# A nanobody against the helical face of a Paenibacillus Hpt domain

A helical surface that mixes leucines, alanines and a tryptophan with several carboxylates poses a chemical problem: a binder has to cover the nonpolar groups while leaving nearby charges either solvated or paired. The site studied here, on an Hpt domain-containing protein from an unclassified Paenibacillus, was of this kind. The binder was a 114-residue nanobody (VHH).

Target sequence: MSEQDHERMQRILSKTKELFLRDAHSRTDVLLTAIALWEQKEVRHQELVDRVYAFAHSLKGLAYTVGCYEVHHLSEQIDSYSIQHSGAWTELSVNELMAQVHELLAELEREWRKAGLVAEGTA

Starting nanobody: DVQLQESGGGLVQAGGSLRLSCAASGSISSLLYIGWWRQAPGKEREFVARIFGRDDKQLADSVKGRFTISIDSAENTLALQMNRLKPEDTAVYYCFAYRGRSYWGQGTQVTVSS

Co-folded model of the target and the binder:
């Protein structure tokens, strides 16, 4: 691979990662809205789970390609957990799912702060 | 842990204005998501407005053009400027934030009389 080809590939991957992170940012807004409604008992367990599944599923396909490996790993975990518990959601299993969602959001926050989409916290 | 405290609620005539504030115990600019939700008597809690990430603002369709959301970094507060208030805006208004987990304030009552 020539030096020019390598540089071109790196620019494409960097741009693709930026687009991925911006798309994830937009999808997170919808997810946080659903979480807030669920915490206030305004939506049922299944409605929250469906949105969580859609969110995680949308991320896992491209996350690895753009080098967001922990996002990919956590998205796969959530995807698998959702399938394993389909049909019988309880408060306990939904809370276990949500712990994984918060880990995924923490990883996305790290990526967004690095990319300048979320401000650094200052003491 | 983030502590949220709302203020600025009250009674106002239709067509009037109010400004709500939400004070946060940690740096408000470091929050992933901060905004306002409201709950009218007998109704479900609904989204009003939020700031996501650095400065990505969104308002519910029912309040667009009438409400404005902003952060005052010097005061470390979130503000909701509410203009041209309608009786339908009567509700308890809650501050909501996310950083690692969800945080809610206790709410402030807004009553709009006709």

All structures and effects on binding came from calculation, and none from experiment. Residues were numbered sequentially along each chain, not by an antibody scheme. Each mutant was made from the running best and compared with it.

## The starting interface

Target Leu32 was surrounded by binder Leu32 and Tyr33 of CDR1, Phe52 of CDR2 and Tyr98 of CDR3. One helical turn away, target Ala36 was covered by binder Phe96 and the framework residues Trp37 and Trp104. Binder Arg50 formed a salt bridge with target Asp29, while binder Ser102 and Trp104 hydrogen-bonded to target Glu39.

## The CDR2 edge and the surroundings of target Leu32

The first mutant, G53V in CDR2, gave a predicted loss. Binder Gly53 had only grazed target His25, Leu117 and Val118. Valine might seem suited to these largely nonpolar neighbors, but the mutant could not be placed reliably on the target, so no contacts explained the result.

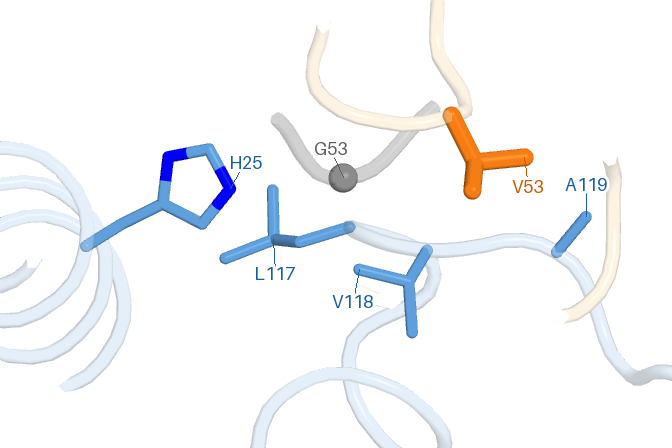
Binder G53V near target His25, Leu117, Val118 and Ala119, with the old residue in gray, the new in orange and the target in blue. These views use one predicted model apiece and draw its polar contacts as dashes; only those that persist from model to model count as bonds in the text.

Q58R/Y98I was strongly disfavored by the calculation. Binder Gln58 in CDR2 had scarcely reached target Asp29, whereas binder Tyr98 had rested against target Leu32, His102 and Leu105 and hydrogen-bonded to the histidine. Isoleucine offers neither a ring nor a hydroxyl, a plausible cost, although the binding mode was uncertain and the mutations were not separated.

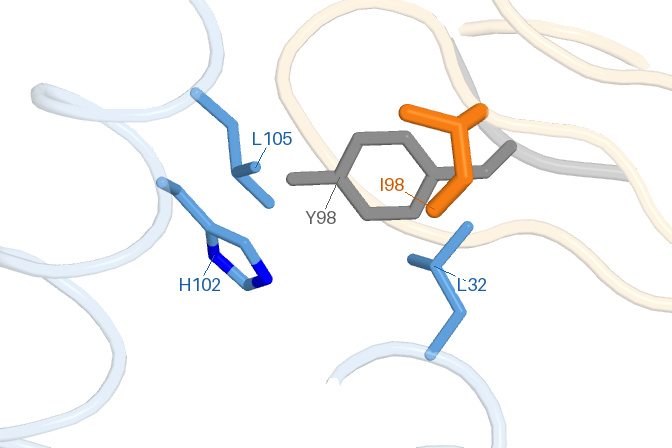
Binder Y98I with target Leu32, His102 and Leu105.

S29Y/Y33W/Y98F was expected to reduce affinity greatly. In CDR1, it enlarged Ser29, which had brushed target Ala119, and Tyr33, which had lain against target Leu32. It also removed the hydroxyl of binder Tyr98. Crowding or a lost hydrogen bond could have contributed, but no dependable complex emerged to distinguish them.

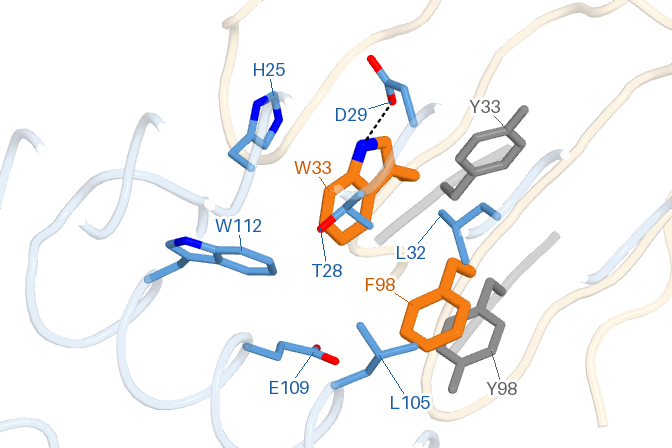
Binder Y33W/Y98F among target residues including Asp29, Leu32, Leu105 and Trp112.

The CDR2 pair G53D/D56E was expected to hurt. Both positions remained in marginal contact with target His25, and the backbone hydrogen bond between binder Ser30 and target Arg113 disappeared. The new carboxylates formed no salt bridges, so they apparently offered little in return.

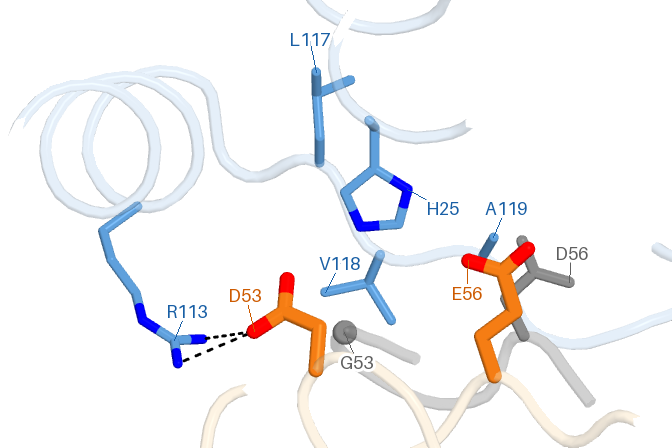
Binder G53D/D56E near target His25, Arg113, Leu117, Val118 and Ala119.

The calculation disfavored L32I in CDR1. The binder's leucine had contacted target Leu32 and Trp112; isoleucine kept the tryptophan but met target Glu109 in place of Leu32. A backbone hydrogen bond between binder Arg45 and target Glu42 was also lost. Since the two side chains are isomers, shape seemed to matter here beyond hydrophobicity.

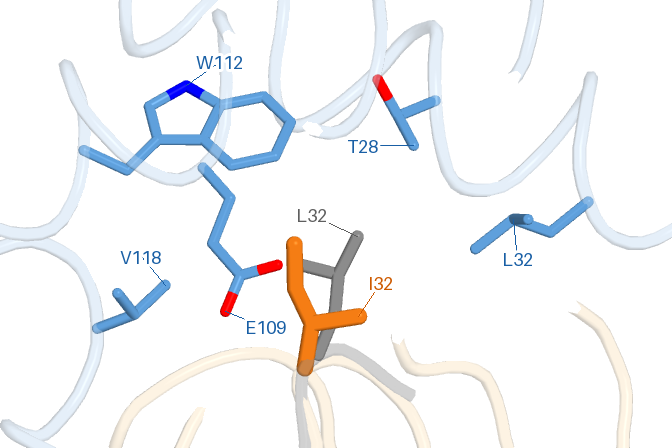
Binder L32I with target Thr28, Leu32, Glu109, Trp112 and Val118.

F52L/F96G produced a large predicted loss. Binder Phe52 had spanned target His25, Thr28, Asp29 and Leu32, and binder Phe96 had covered target Ala36. Removing both rings probably stripped away much of the packing surface, though the mutant gave no trustworthy arrangement and neither mutation was tested alone.

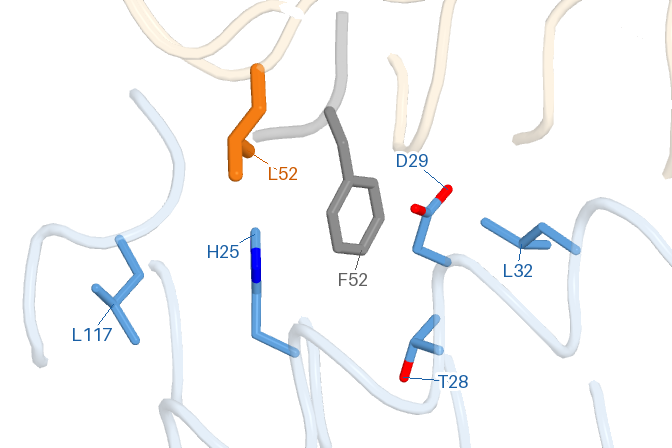
Binder F52L, laid onto the earlier design's pose, with target His25, Thr28, Asp29, Leu32 and Leu117.

S30T/G53K was expected to hurt considerably. Binder Ser30 had made a backbone hydrogen bond with target Arg113, and binder Gly53 had sat at the margin of the site. A branched threonine or a long, charged lysine might have disturbed these loops, but the mutant's placement was too uncertain to tell. The starting nanobody remained the running best.

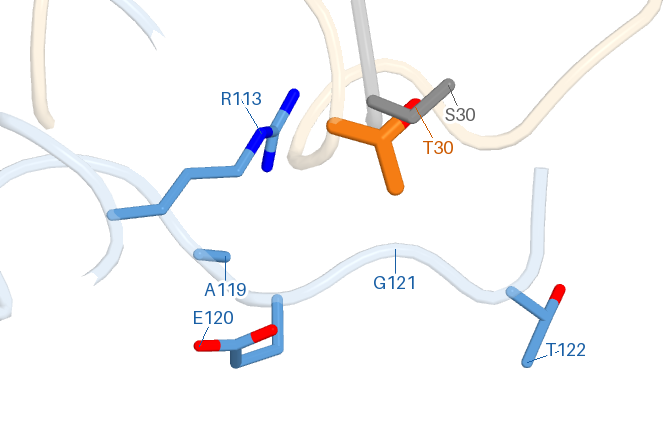
Binder S30T near target Arg113 and the stretch from Ala119 to Thr122.

## The CDR3 and CDR2 flanks

G100R/S102A in CDR3 brought a predicted gain and became the running best. Binder Gly100 had been only loosely associated with target His102 and Glu109, whereas the new arginine made a backbone hydrogen bond with that histidine. Binder Ala102 gave up the serine's hydrogen bond to target Glu39, which was evidently dispensable in this combination. Elsewhere, binder Arg54 settled against target Val118. The gain could not be assigned to either mutation alone.

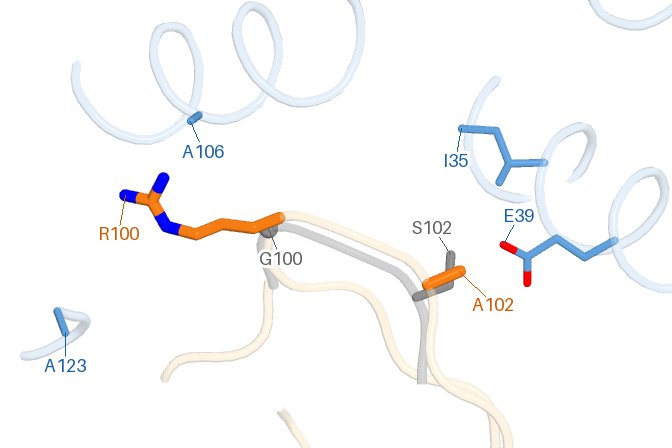
Binder G100R/S102A with target Ile35, Glu39, Ala106 and Ala123.

The calculation heavily disfavored Y33Q/R100T. Glutamine replaced the binder ring that had rested on target Leu32, and threonine replaced the arginine that had bonded to target His102. No reliable complex was obtained. Less nonpolar cover for the leucine was one possible cause, and the loss of a long cationic side chain was another.

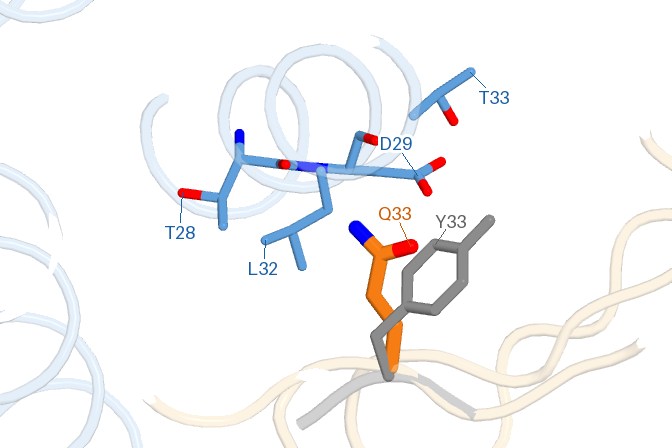
Binder Y33Q, laid onto the earlier design's pose, with target Thr28, Asp29, Leu32 and Thr33.

G53V/Q58K/R101G was expected to enhance affinity, and all three mutations were carried forward. Binder Val53 packed against target Trp112, and binder Lys58 turned a glancing contact with target Asp29 into a salt bridge. Binder position 101 stayed peripheral to target His102. Binder Leu32 and Asp56 gained contacts with target Glu109 and Ala119, respectively, while binder Arg54 left target Val118 and approached the like charge of target Arg113.

G53V alone had been disfavored in the starting nanobody. Either its value depended on the surrounding sequence, or the accompanying mutations outweighed its cost.

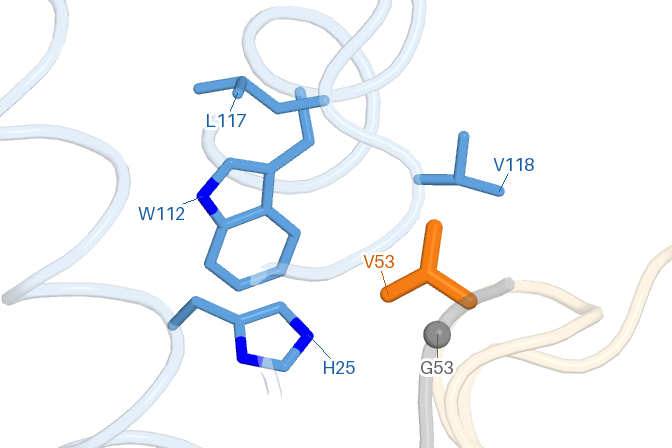
Binder G53V with target His25, Trp112, Leu117 and Val118.

A large predicted loss followed F52Y/D56Y in CDR2. In the running best, Phe52 lay against target His25, Thr28, Asp29 and Trp112. Binder Asp56 contacted target His25 and Ala119 and hydrogen-bonded to the backbone of target Gly121. There may have been no room for an added hydroxyl at the first position or a ring at the second, but the mutant's binding mode was unresolved.

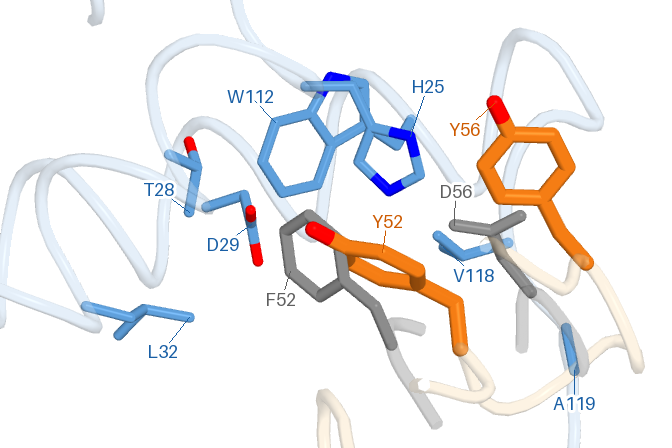
Binder F52Y/D56Y among target residues including His25, Thr28, Asp29, Trp112 and Ala119.

F96H/G101R in CDR3 was expected to reduce affinity sharply. Binder His96 still covered target Ala36, and binder Arg101 hardly engaged target His102. Farther away, binder Asp56 lost target Ala119, and binder Arg54 moved away from target Arg113. These changes did not readily explain so large an effect. A polar imidazole may have suited the alanine's methyl group poorly, although F96H was not isolated.

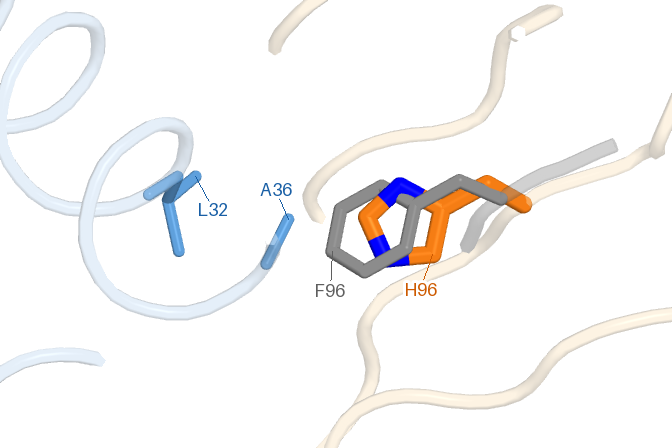
Binder F96H with target Leu32 and Ala36.

V53G/R100G/G101R, which restored three starting residues, was disfavored by the calculation. It removed the packing of binder Val53 on target Trp112 and the salt bridge that binder Arg100 had by then formed with target Glu103. Binder position 101 remained marginal, the nanobody shifted, and its Asp56 lost target Ala119. The result was consistent with useful roles for the valine and arginine without separating them.

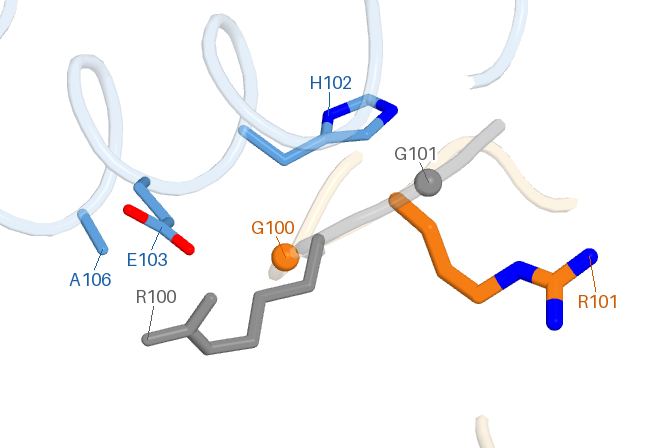
Binder R100G/G101R with target His102, Glu103 and Ala106.

The single CDR2 mutation R54G was favored by the calculation and joined the running best. The arginine had stood close to target Arg113. Glycine instead made a main-chain hydrogen bond with the backbone of target Ala119, and binder Val53 gained a backbone hydrogen bond to target His25. Relief of charge repulsion and the conformational freedom of glycine may both have helped the loop settle.

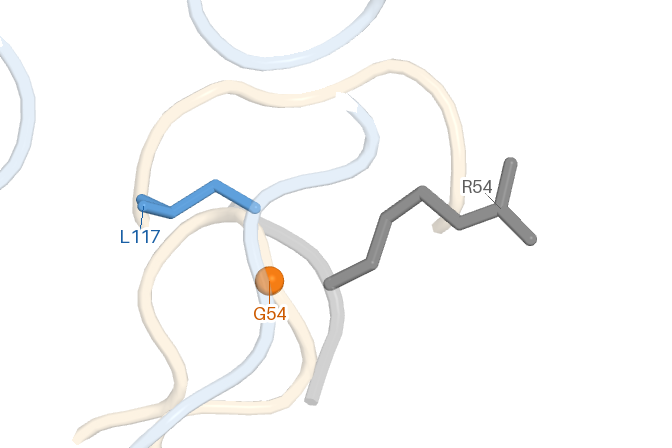
Binder R54G near target Leu117, with the old binder laid onto the new pose.

## Side chains facing target His102, Glu39 and Asp29

Y98T in CDR3 led to a predicted loss. Threonine retained contact with target Leu32 but lost the tyrosine's packing on target His102 and Leu105, along with its hydrogen bond. Binder Ala102 also lost the packing it had acquired on target Glu39. Binder Leu32 now reached target Leu105, and binder Gly101 made a backbone hydrogen bond to target His102, but these contacts apparently did not make up for the long aromatic side chain.

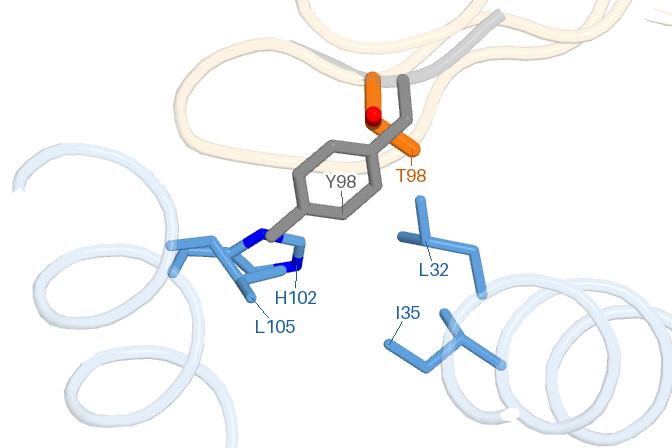
Binder Y98T with target Leu32, Ile35, His102 and Leu105.

A102R, also in CDR3, was expected to hurt substantially. Alanine had rested on target Glu39; arginine kept that contact, added a salt bridge to the glutamate and packed against target Ile35. The contacts therefore did not explain the outcome. The cost of desolvating and confining a large charged group may have exceeded the benefit of the ion pair.

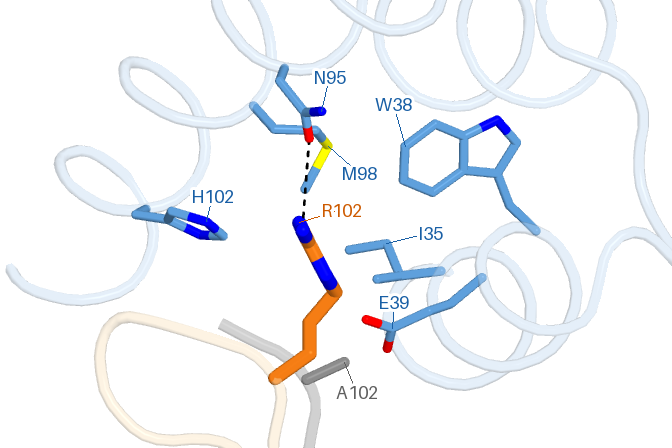
Binder A102R among target residues including Ile35, Trp38, Glu39 and His102.

R50L in CDR2 was strongly disfavored by the calculation. The arginine's salt bridge to target Asp29 gave way to a faint leucine contact, and binder Val53 lost its hydrogen bond to target His25. Binder Lys58 gained packing against the aspartate but seemingly could not compensate. This single mutation suggested that the carboxylate needed its arginine partner even with a lysine nearby.

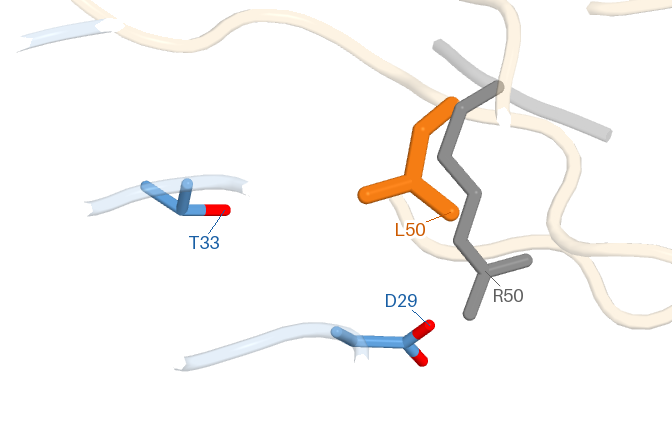
Binder R50L with target Asp29 and Thr33.

## The interface as a whole

The best design overall carried G53V/R54G/Q58K/G100R/R101G/S102A. It represented a large predicted gain over the starting nanobody, and its interface was modelled with confidence.

Final nanobody: DVQLQESGGGLVQAGGSLRLSCAASGSISSLLYIGWWRQAPGKEREFVARIFVGDDKKLADSVKGRFTISIDSAENTLALQMNRLKPEDTAVYYCFAYRRGAYWGQGTQVTVSS

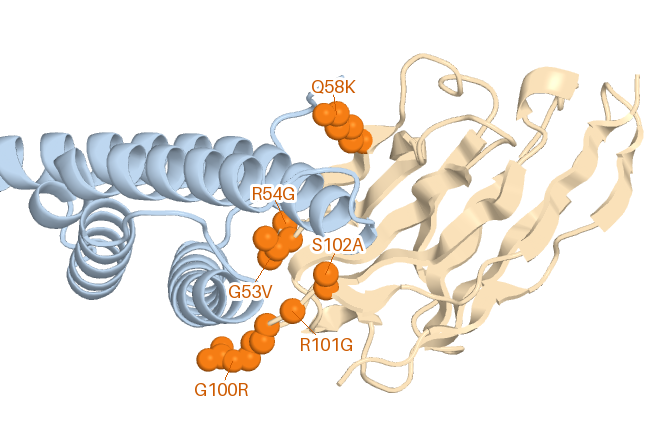
The final complex, with the target in pale blue, the binder in pale orange and the side chains that differ from the start as orange spheres.

The predictions favored a largely aromatic cover for target Leu32 and Ala36, supplied by binder Tyr33, Phe52, Phe96 and Tyr98 together with Trp37 and Trp104. Single mutations supported tyrosine over threonine at binder position 98 and leucine over isoleucine at binder position 32, beside target Trp112. Evidence for the other CDR rings came only from combined mutations, and the tryptophans were never varied.

Around this core, the favored designs placed cations at particular carboxylates: binder Arg50 and Lys58 at target Asp29, and binder Arg100 at target Glu103. Arg50 had the most direct support. In CDR2, the preferred combination was a compact nonpolar Val53 against target Trp112, a flexible Gly54 bonded to target Ala119, and a short polar Asp56 beside target His25.

The predictions argued against trading the core rings for smaller or more polar groups, and against arginine at binder position 54, near target Arg113. At binder position 102 they favored a small alanine over arginine, even though the arginine could pair with target Glu39.